Q: How can a small protein grip a site that mixes exposed strand backbone, greasy side chains and scattered charges? The target is a DUF4382 domain-containing protein from Bacteroidota, and the binder is an 83-residue minibinder.

Target: MKDSLTLLSLLLFVLSFTGCANNDPSINATRLRINLTDAATLVVSEFNVDIQKIEVATTDNTSDEEKWTTLDFNGGVFDVLPLSNGKSKQITDQYFPAGVMRKIKITFGNNSTLATSTGVKPLVLDPEVKDGVVVEVNTNLYANYVTSIMVDINAALSFYELNGNYFFKPVLRVFPETFGGSLKGYALPLEAAPVVVIVKDEDTLLTLPERSDGMFLFKGLKEGDWKILVYSTTDLGYRDTLFVDTVFTGKTRELKSKIVLKR

Starting binder: MRPHRRVVRRFRRRFRVGGKIVEIQIDEDEEGIFDVRIAIRYEGSDRPFRLRRTIELLDATPEELVEVIEAIARALARRVALS

A: It has to satisfy backbone hydrogen bonds while covering nonpolar surface. At the start, the binder's fourth strand pairs with the target from Asp240 to Val244, and its helix lies over target Val199, Lys227 and Leu242. All structures and binding changes here are computed, not measured.

Q: Is the E64F variant predicted to bind more tightly than the starting design?

A: No, far less tightly. Binder Glu64, in the helix, rests against target Lys227; with phenylalanine, no reliable pose emerges. A bulky aromatic ring may suit this spot poorly.

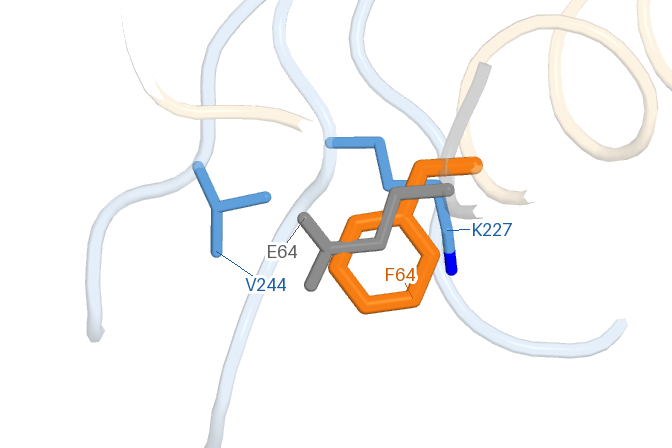
E64F near target Lys227 and Val244, with the old side chain gray, the new one orange and target residues blue. In every panel, a dashed line is a polar contact in that particular model; some don't hold up in repeat predictions, and the text doesn't count them.

Q: Does F49K+E56T+L65N reduce predicted affinity?

A: Yes, sharply, and the pose becomes uncertain. Binder Phe49 has no steady target contact, but Glu56 forms a salt bridge with target Arg239, and Leu65 packs against target Leu242. Losing either could matter, though the swaps can't be separated.

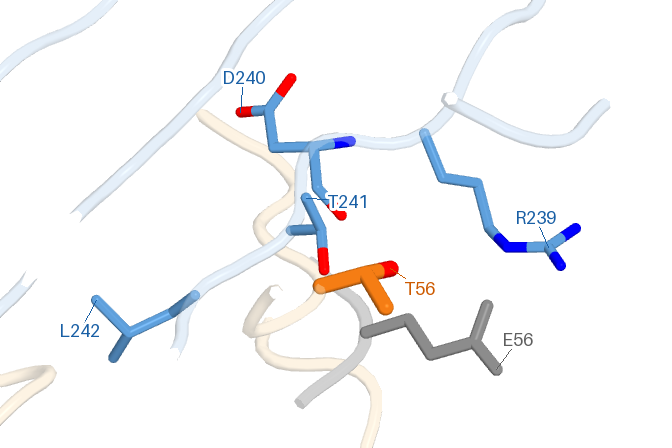
E56T, overlaid on the earlier pose, near target Arg239, Asp240 and Leu242.

Q: What would you anticipate from R79Q?

A: A predicted improvement. Arg79, late in the binder's helix, only grazes target Leu157. Glutamine hydrogen-bonds to target Thr41 and the backbone of Ala155, Ala156 and Phe159, and packs against Val43, Ala156 and Phe159. Its shorter, neutral side chain can both donate and accept hydrogen bonds, which probably suits these loops. This becomes the baseline.

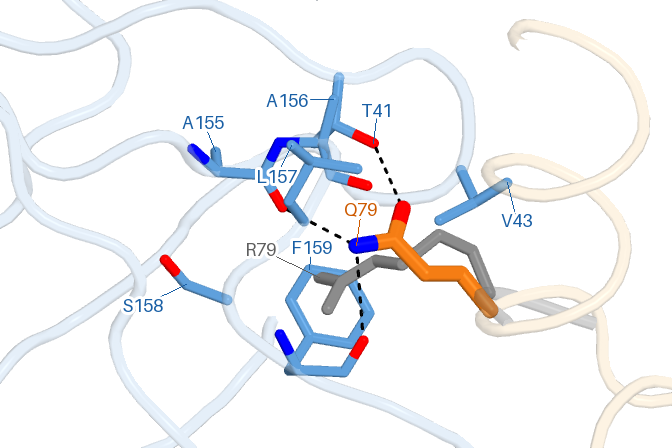
R79Q, with the old binder overlaid on the new pose, near target Thr41, Val43, Ala156 and Phe159.

Q: Up, down or flat: predicted binding after E64K+A75P?

A: About flat, so the baseline stays. Binder Lys64 still touches target Lys227 and adds Val244, while Pro75 packs against target Leu157, which alanine only brushes. The charge reversal seems tolerated, suggesting that position 64 needn't be acidic.

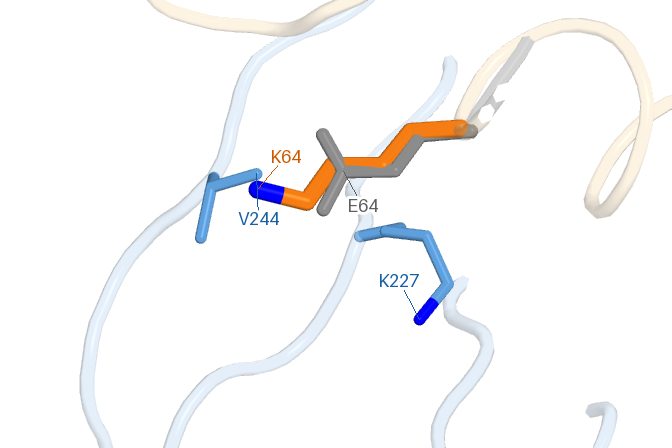
E64K beside target Lys227 and Val244.

Q: Does Y42T+E56R improve the modelled fit?

A: No, predicted binding worsens greatly. Binder position 42, on the third strand, loses its hydrogen bond to target Glu161. Arg56 keeps the backbone pairing but gives up the salt bridge, placing a positive charge near target Arg239. Either could outweigh the new packing along the helix.

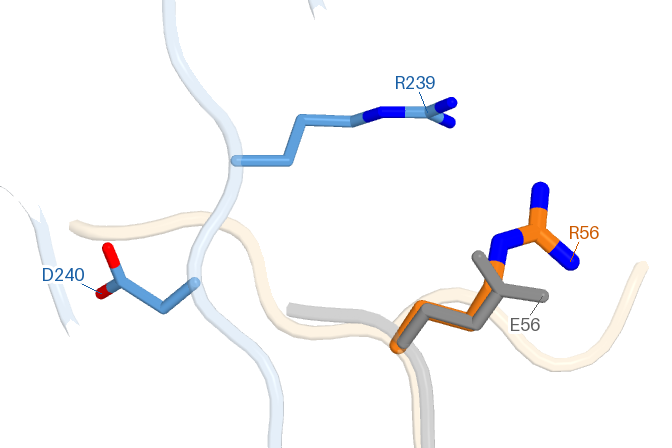
E56R beside target Arg239 and Asp240.

Q: Is T54Y expected to bind more tightly than the baseline?

A: No, about as tightly, and it isn't kept. Tyrosine loses binder Thr54's packing against target Arg239 but retains the backbone hydrogen bond to Asp240. The backbone apparently matters more than the side chain here.

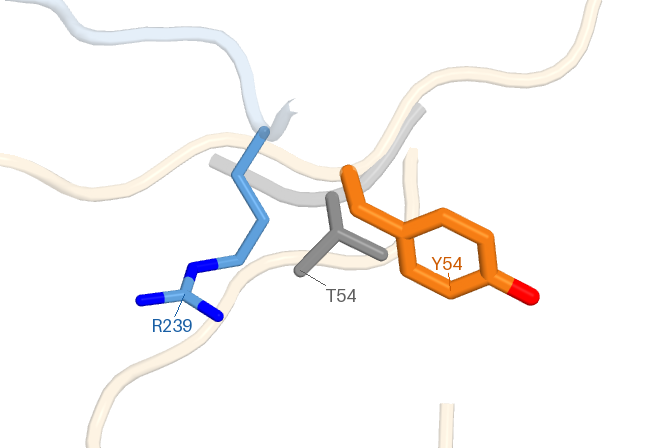
T54Y beside target Arg239.

Q: Does R5K+G18I+R53K lower computed affinity?

A: No, it raises it, and all three carry forward. Binder position 5 has no steady contact either way. In a binder loop, Ile18 reaches target Tyr160 and Leu162, where glycine offers nothing. Lys53 preserves arginine's salt bridge to target Asp240 and hydrogen bond to the Ser232 backbone, and packs against Tyr231. The added hydrophobic cover is a plausible cause, but no swap is isolated.

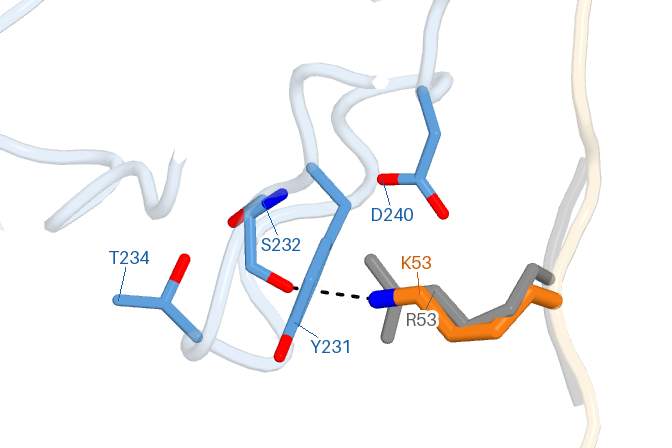
R53K among target Tyr231, Ser232 and Asp240.

Q: What outcome would you expect from L65Q+R78L?

A: A steep predicted decline, with no dependable pose. Glutamine puts a polar group where binder Leu65 meets target Leu242. Binder Arg78, in the helix, packs against target Tyr160 and hydrogen-bonds to the Leu157 backbone, a bond leucine's side chain cannot make. Either swap could be responsible.

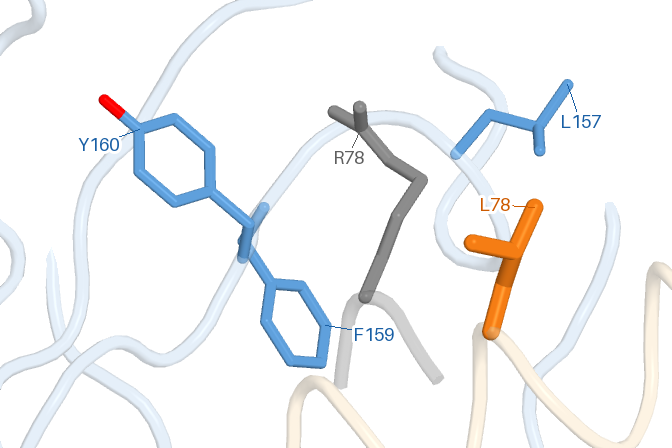
R78L, overlaid on the earlier pose, near target Leu157, Phe159 and Tyr160.

Q: Which way does predicted binding go after Y42F+E56Y+A75Y?

A: Far down. Without its hydroxyl, binder residue 42 no longer hydrogen-bonds to target Glu161. Tyr56 touches target Arg239 but can't form the salt bridge. Tyr75 gains hydrogen bonds to target Asn154 and the Thr204 backbone, plus packing nearby, yet more contacts at one position don't guarantee a better design.

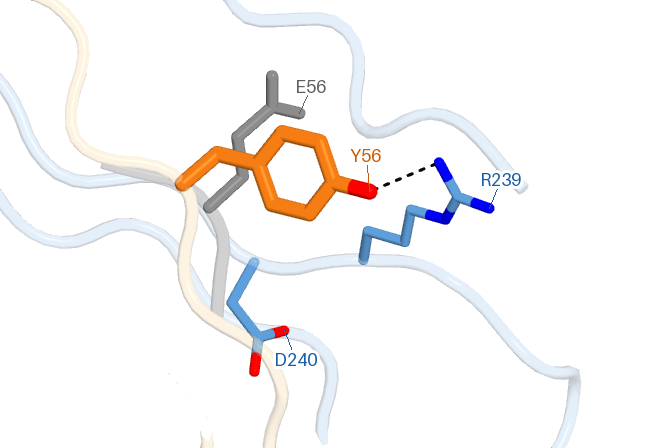
E56Y beside target Arg239 and Asp240.

Q: Does I55S+R78L improve predicted complementarity?

A: No, modelled binding is much worse, and the placement is unreliable. Ile55, on the binder's pairing strand, packs against target Leu229, Asp240 and Thr241. Small, polar serine probably leaves that surface poorly covered, but Arg78 is lost too, so the blame is unresolved.

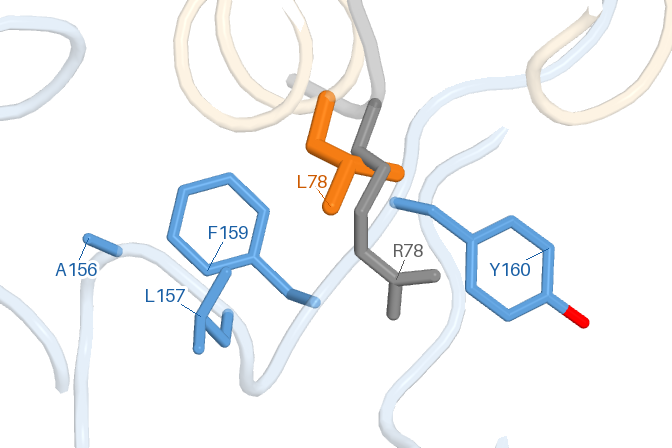
R78L, overlaid on the earlier pose, near target Ala156, Leu157 and Tyr160.

Q: Is L65Q alone predicted to tighten binding?

A: No, it weakens it greatly, leaving no trustworthy pose. This swap could therefore account for the L65Q+R78L result by itself. Binder Leu65 likely needs to be hydrophobic, both to cover target Leu242 and perhaps to support its own helix.

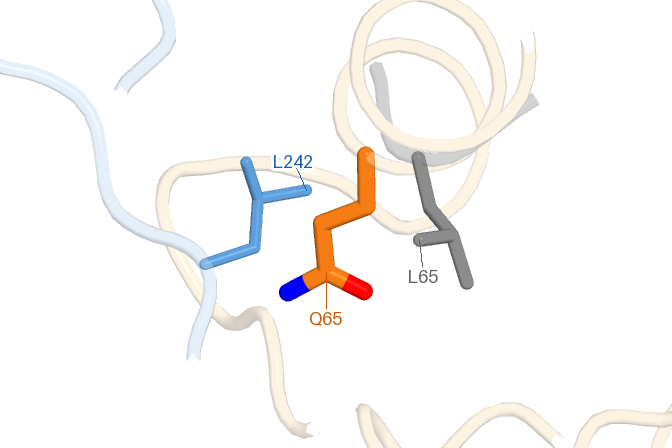
L65Q, overlaid on the earlier pose, beside target Leu242.

Q: Does K53I+Q79R reduce expected affinity?

A: Yes, heavily. Binder Ile53 loses the salt bridge to target Asp240 and the contacts with Tyr231 and Ser232. Arg79 still reaches target Thr41 and Phe159 but drops Val43, Ala155 and Ala156. That agrees with the earlier preference for glutamine, though both swaps may contribute.

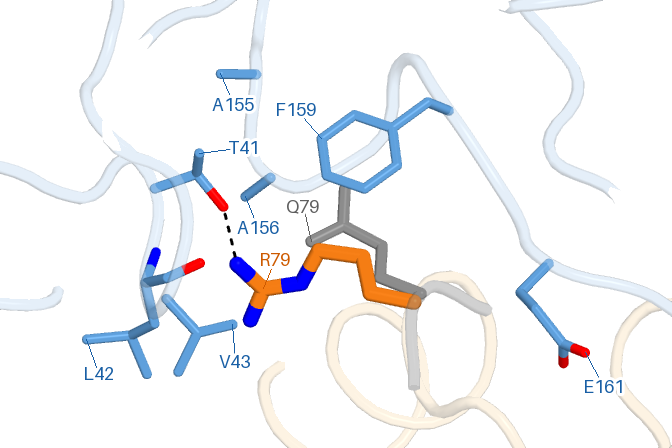
Q79R near target Thr41, Val43, Ala156 and Phe159.

Q: What would you anticipate for K53D+E56W+E67Y?

A: A large predicted decline. Three binder salt bridges disappear: position 53 to target Asp240, 56 to Arg239 and 67 to Lys227. Asp53 now faces a like charge, and Trp56 loses backbone pairing with target Leu242. Tyr67 packs against target Val199 and Lys227 and hydrogen-bonds to the Asp201 backbone, apparently without making up the loss.

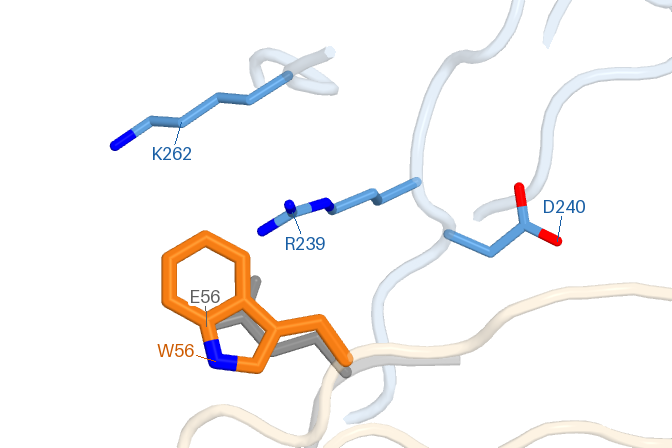
E56W near target Arg239, Asp240 and Lys262.

Q: Up, down or flat: computed binding after D59N+E64D?

A: Up, and both are kept. Binder Asn59, in the loop after the pairing strand, still hydrogen-bonds to the backbone of target Val244 and now packs against that residue. Asp64 keeps the contact with target Lys227, and binder Leu58 gains packing against Phe243. The loop may sit more snugly, but neither swap can be credited alone.

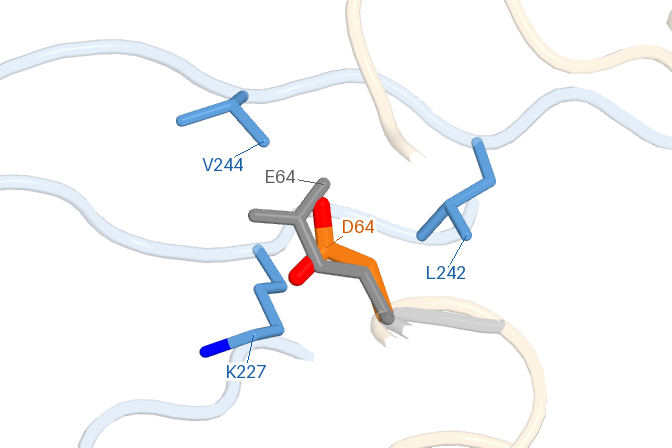
E64D near target Lys227, Leu242 and Val244.

Q: Which design is best overall?

A: The one with R5K+G18I+R53K+D59N+E64D+R79Q, predicted to bind far better than the start, with a confidently modelled interface.

Final binder: MRPHKRVVRRFRRRFRVIGKIVEIQIDEDEEGIFDVRIAIRYEGSDRPFRLRKTIELLNATPEDLVEVIEAIARALARQVALS

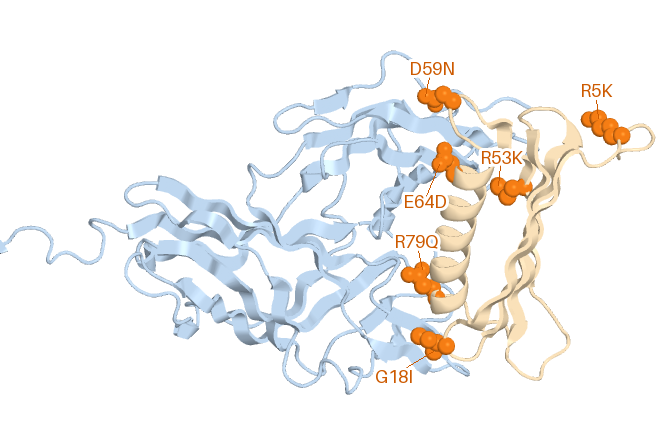
The final complex, with the target pale blue, the binder pale orange and side chains that differ from the start as orange spheres.

Q: What does this target want from a binder?

A: The predictions favor a strand paired along target Asp240 to Val244, with a positive residue at binder position 53 facing Asp240 and glutamate at 56 facing Arg239. They favor hydrophobic cover from binder Ile55 on target Leu229, Leu65 on Leu242, and Ile18 on Tyr160 and Leu162. Binder Gln79 supplies hydrogen bonds to the target's loops, Tyr42 bonds to target Glu161, and Glu67 pairs with target Lys227.

The single swaps give the firmest guidance: prefer glutamine to arginine at binder position 79, and avoid glutamine at 65 and phenylalanine at 64, while 54 tolerates tyrosine. Combined swaps also argue against breaking the salt bridges, shrinking Ile55, or removing Tyr42's hydroxyl.